Recognition of 18S rRNA (guanine-N7)-methyltransferase by a helical minibinder

A binder for this site on 18S rRNA (guanine-N7)-methyltransferase had to cover aromatic and aliphatic side chains while accommodating neighbouring loops rich in polar and charged groups. Burying the former releases ordered water, whereas burying the latter is costly unless new partners replace that water. All structures and effects on binding described here were computational judgements from a model of the interface, not measurements.

Target sequence: MPVYILSLPYPTQAALQTSKRSWGLFTACFGAFPFSSSRMIEIQSQMSERAVELLGLPEDRTCFLLDVGCGSGLSGDYISEEGHCWVGMDISSAMLDVAAEREVEGDLMLADMGQGIPFRPGTFDGCISISAVQWLCNADKKTHSPPKRLYRFFSTLYTALARGARAVLQLYPENSQQLELITSQAMKAGFTGGMVVDYPNSAKAKKFFLCLFVGAADALPKGLGTECSDQETARAKFTNERTRFKNIKGKSAKKSRDWVFEKKERRRRQGRDVRADTKYTGRKRRPHF

Starting binder, 86 residues: MDMLMFVVQGLGSFLSQVENGSFDSLEAFNSRADLLIEQHEEGLDISEDPDFDEYGYSEEMKQKFEELFNAFIIAAEDLKEILANQ

1. The first variant combined Ser47Leu in binder helix 2 with Gln63Glu in helix 3; neither original residue touched the target consistently. Predicted affinity increased, and both substitutions were kept. The new side chains also lacked steady contacts, but the pose shifted: binder Met5 reached target Ile43, while binder Ser16 lost contact with target Ser92. Any benefit was presumably indirect.

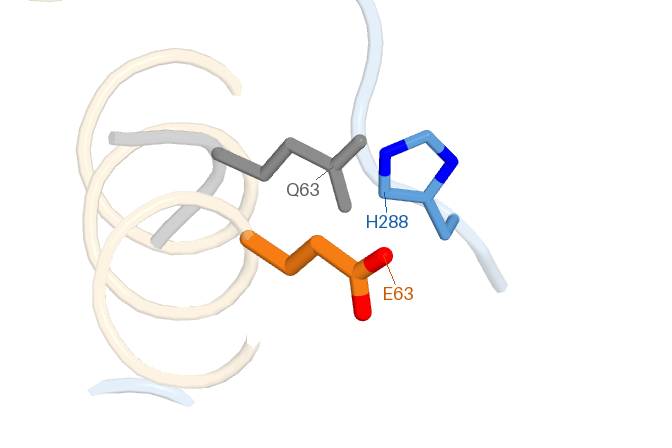
Gln63Glu is shown with target His288, with the old side chain gray, the new one orange and target residues blue. In every panel, a dashed line is a polar contact in that particular model; the discussion ignores those that don't recur across predictions.

2. Ser16Asp and Ser22Asp replaced binder serines that grazed target Ser92 to Ala94 and target Lys141, respectively. The pair was predicted to be severely damaging and was discarded. The model could not place this variant reliably. A carboxylate at position 16 may have been costly to desolvate, although either substitution could have been responsible.

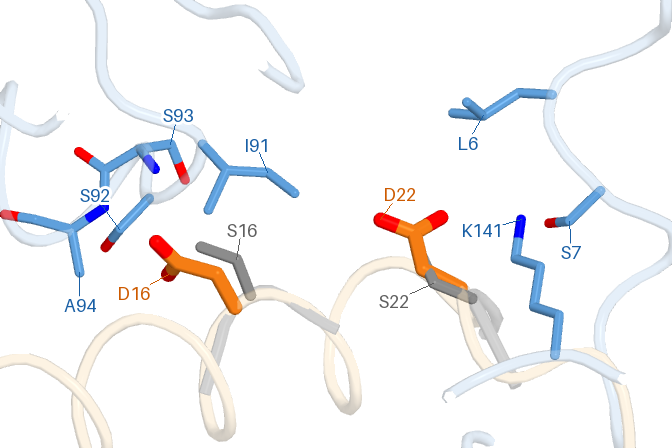
Ser16Asp and Ser22Asp are overlaid on the earlier pose, near target Ser92, Ser93, Ala94 and Lys141.

3. Glu48His altered a binder residue without a steady partner, and Phe72Trp enlarged a helix 3 ring resting on target Phe26. Predicted affinity fell sharply, so neither was retained. No trustworthy pose emerged. The indole may have been too bulky for this spot, but its effect was not isolated.

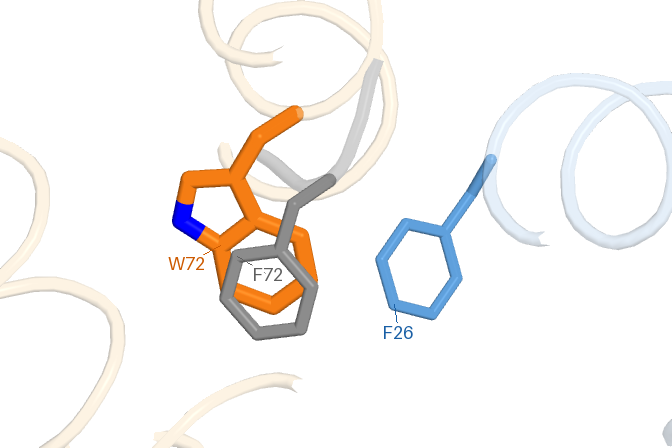
Phe72Trp is overlaid on the earlier pose beside target Phe26.

4. Gly12Ala added a methyl group where the backbone of binder helix 1 hydrogen-bonded to target Ser92, and Phe65Tyr added a hydroxyl to a ring lying against target Phe33. Predicted affinity decreased, and the variant was dropped. Both contacts survived and Ala12 reached target Met95, but binder Tyr57 and Met61 lost packing contacts. Even small additions may have disturbed a close fit.

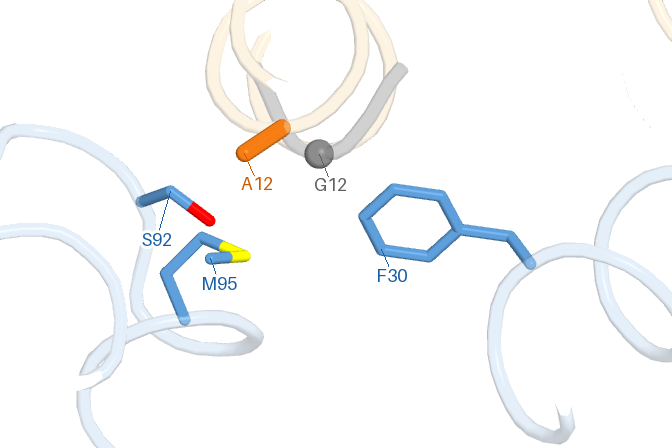
Gly12Ala is shown with target Phe30, Ser92 and Met95.

5. Met3Arg, made alone, replaced a helix 1 residue that packed against target Tyr172. It was predicted to be advantageous and joined the best design so far. Arg3 maintained that packing as the pose shifted, and binder Met1 gained contacts with target Gln44 and Ile130. Arginine may have suited the position because it can lie along an aromatic ring while its charged tip stays hydrated.

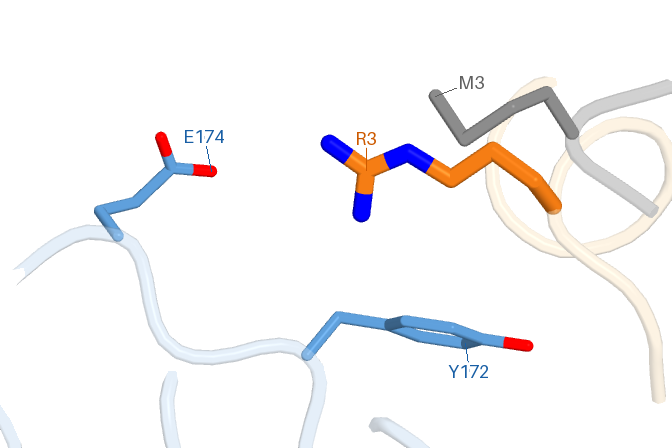
Met3Arg is shown with target Tyr172 and Glu174.

6. Gln9Lys changed a helix 1 residue lying against target Met95, while Ser22Ile changed a binder loop residue that brushed target Tyr10, Asp140 and Lys141. Predicted affinity rose, and both were carried forward. Lys9 hydrogen-bonded to the backbones of target Gly69 and Ile130, whereas Ile22 remained marginal. Backbone carbonyls are good partners for an ammonium group, making the lysine the likelier, though unproven, contributor.

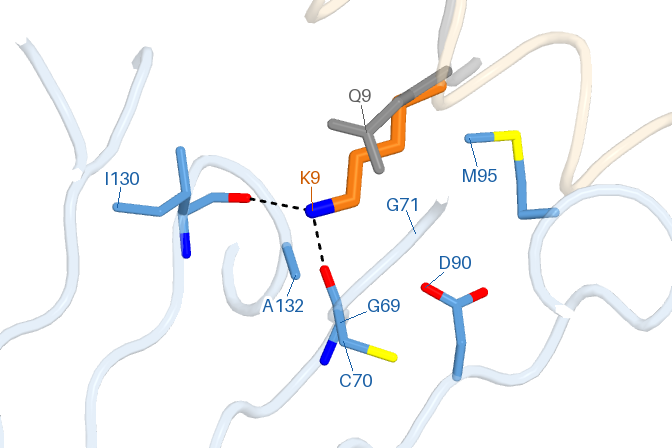
Gln9Lys is shown among target residues including Gly69, Met95 and Ile130.

7. Gln17Asn shortened a binder side chain hydrogen-bonded to target Asp140, and Leu26Met altered one with no steady contact. The combination was predicted to be damaging and was set aside. Asn17 kept the bond and Met26 found no partner, but the pose shifted and binder Glu19 no longer packed on target Trp23. The shorter amide may have preserved its bond at the expense of the surrounding fit.

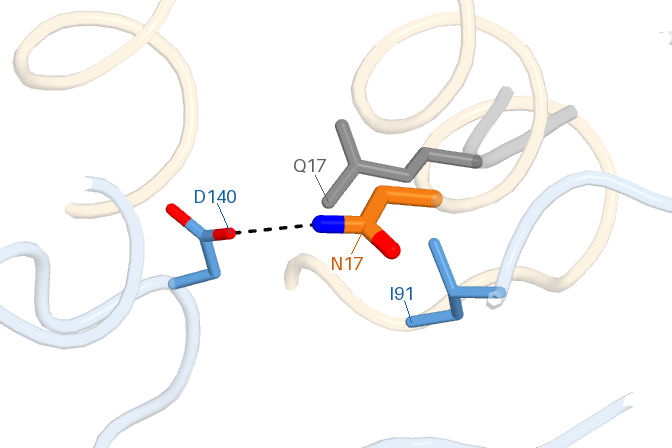
Gln17Asn is shown with target Ile91 and Asp140.

8. Ser16Thr and Met61Thr came next. By now binder Ser16 hydrogen-bonded to the target loop from Ser92 to Ala94, and binder Met61 packed on target Arg39 and Met40. Predicted affinity fell, leaving the best design so far unchanged. Both threonines made only glancing contact. Branching probably hindered the hydrogen bonds at position 16, while position 61 lost methionine's reach.

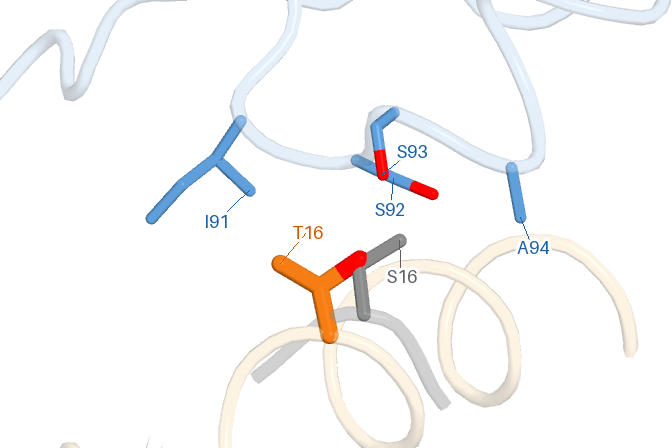
Ser16Thr is shown with target Ile91, Ser92, Ser93 and Ala94.

9. Asp24Ser replaced a binder loop residue lying against target Lys141 and Lys142, and Leu79Tyr a helix 3 residue packed on target Ala15, Leu16 and Trp23. A large decrease in predicted affinity ruled the pair out. In the shifted pose, both new residues scarcely met the target. Lost charge complementarity and a poorly fitting phenol were both plausible causes.

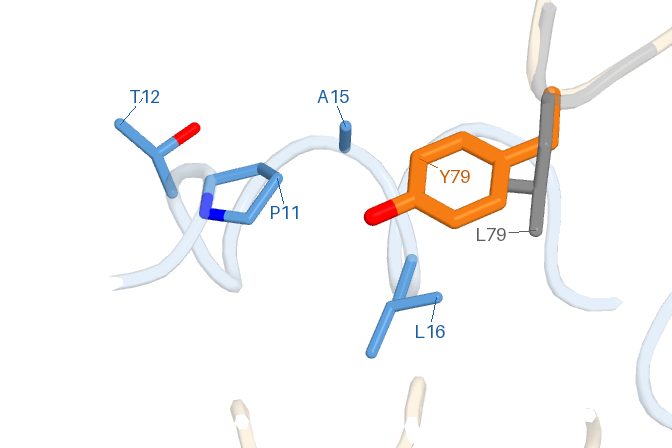
Leu79Tyr is shown near target Pro11, Thr12, Ala15 and Leu16, with the old binder overlaid on the new pose.

10. Gly10Arg introduced a long side chain where helix 1 skimmed target Trp135, and Asp24Phe removed the carboxylate beside target Lys141 and Lys142. The variant was predicted to be strongly damaging and was not kept. Arg10 packed on Trp135 and formed a salt bridge with target Glu174, while Phe24 packed against the lysines. However, the pose moved and binder Arg3 lost target Tyr172, suggesting that the new contacts displaced more useful ones.

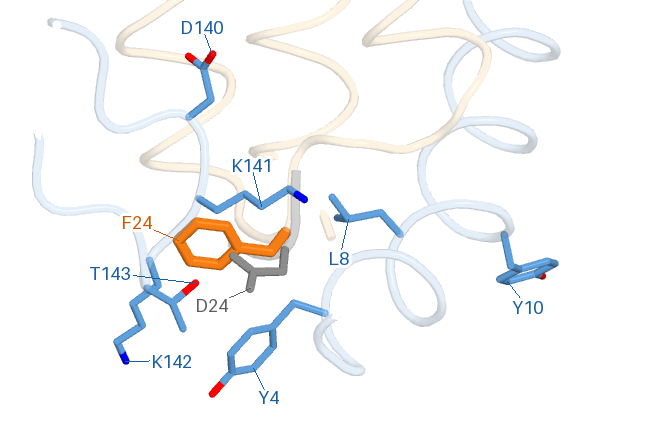
Asp24Phe is shown among target residues including Leu8, Asp140, Lys141 and Lys142.

11. Ile37Tyr changed a helix 2 residue with no lasting target contact, and Tyr55Glu a binder loop residue that lightly touched target Ile43 and Lys204. Predicted affinity fell steeply, and both were abandoned. Neither replacement engaged the target steadily, yet the pose shifted and binder Leu11 left target Phe26. The local contacts did not explain so large an effect.

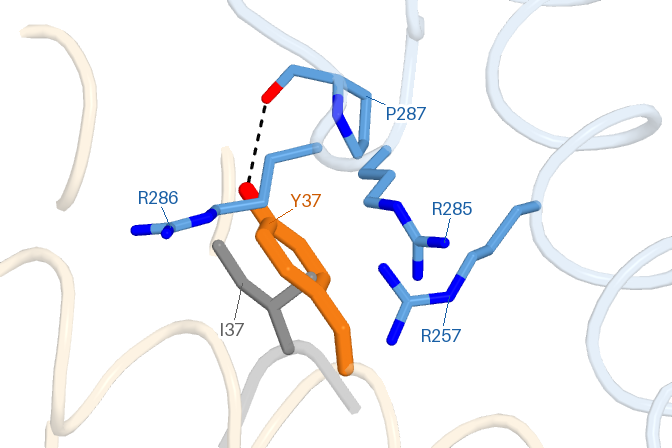
Ile37Tyr is shown with target Arg257, Arg285, Arg286 and Pro287, with the old binder overlaid on the new pose.

12. Glu19Met and Asp78Leu exchanged two binder carboxylates for nonpolar groups. The former had packed on and hydrogen-bonded to target Trp23, and the latter had hydrogen-bonded to target Ser22. Predicted affinity decreased greatly, so the acids stayed. The modelled pose was unreliable. Neither replacement could readily supply those bonds, which may have helped to position helices 1 and 3.

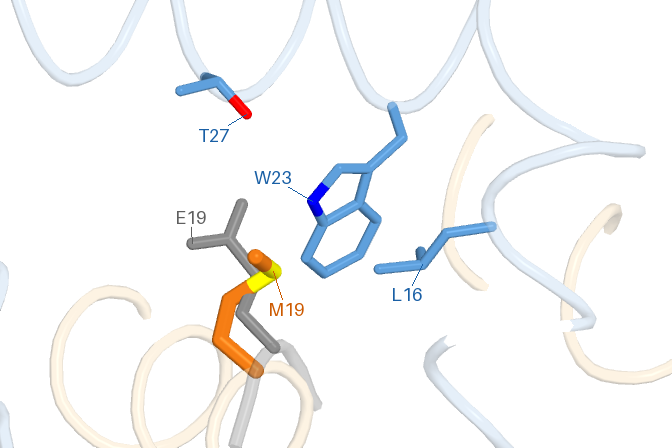
Glu19Met is overlaid on the earlier pose beside target Leu16, Trp23 and Thr27.

13. Glu42Leu removed a binder charge close to the like-charged target Glu174, while Leu79Asn put an amide against target Ala15, Leu16 and Trp23. Together they were predicted to be highly damaging and were rejected. No dependable pose was obtained. Any relief of repulsion may have been outweighed by the loss of leucine's nonpolar packing, as also seemed possible with Leu79Tyr.

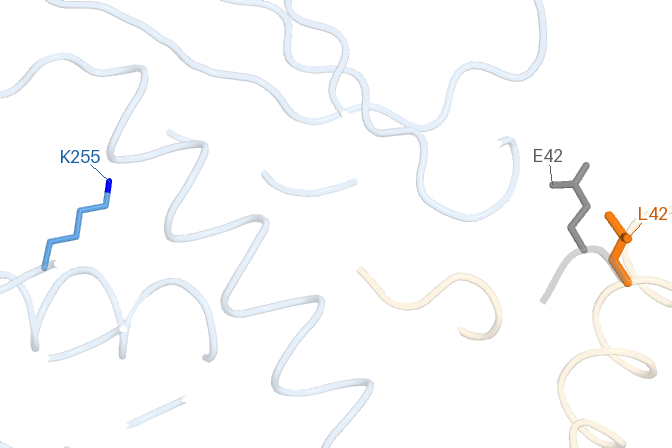
Glu42Leu is shown with target Lys255.

14. The single substitution Phe14Arg replaced a helix 1 ring packed on target Trp23. Predicted affinity fell markedly, and phenylalanine was retained. Arg14 instead lay against target Trp135 and formed a salt bridge with target Asp140, while binder Arg3 and Met5 lost packing on aromatic target residues. The ion pair apparently could not repay the lost packing.

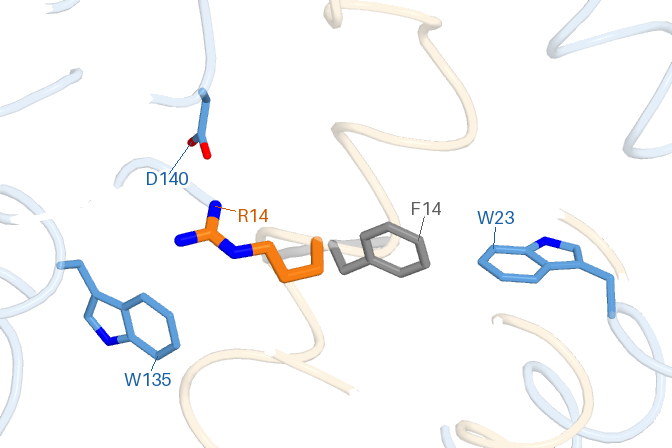
Phe14Arg is shown with target Trp23, Trp135 and Asp140.

15. Glu41Asp shortened a helix 2 residue lacking a steady partner, and Leu68Ile reshaped a helix 3 residue nestled among target Phe26, Cys29, Phe30 and Phe33. The pair was predicted to be damaging and was not adopted. Asp41 remained unengaged, while Ile68 kept its neighbours except Phe26. Branching nearer the backbone may have matched this surface less well.

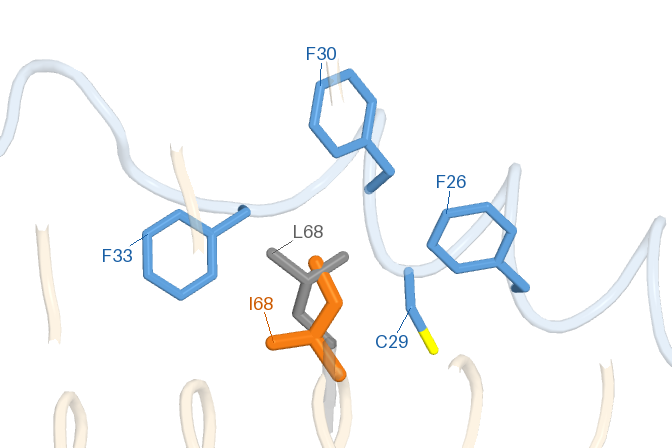
Leu68Ile is shown with target Phe26, Cys29, Phe30 and Phe33.

The best design overall was variant 6, carrying Met3Arg, Gln9Lys, Ser22Ile, Ser47Leu and Gln63Glu. Its interface was modelled with confidence, and its predicted affinity was far higher than that of the starting binder.

Final sequence: MDRLMFVVKGLGSFLSQVENGIFDSLEAFNSRADLLIEQHEEGLDILEDPDFDEYGYSEEMKEKFEELFNAFIIAAEDLKEILANQ

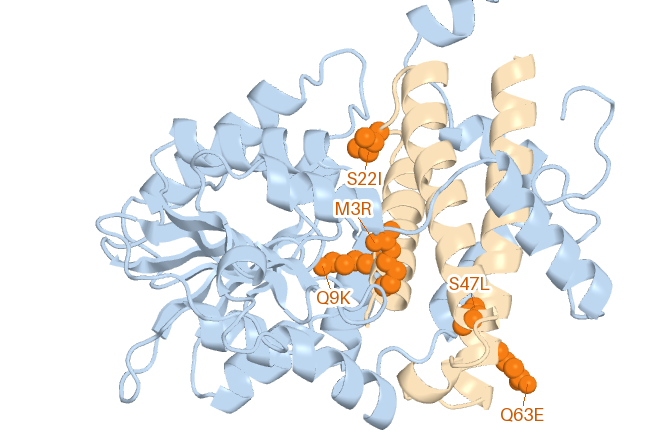
The final complex is shown with the target pale blue, the binder pale orange and the side chains that differ from the start as orange spheres.

The predictions favored a closely fitted nonpolar face, with binder Phe14, Leu15, Leu68, Phe72 and Leu79 covering the target surface around Trp23 and Phe26, and binder Phe6 against target Trp135 and Tyr172. Around it they favored arginine at binder position 3 beside target Tyr172, lysine at 9 to bond with target backbone, serine at 16, and acids at 19, 24 and 78. Only the preferences at positions 3 and 14 were tested singly. The predictions argued against enlarging, reshaping or polarizing well-packed side chains, removing hydrogen-bonding groups, and gaining a salt bridge at the cost of aromatic packing.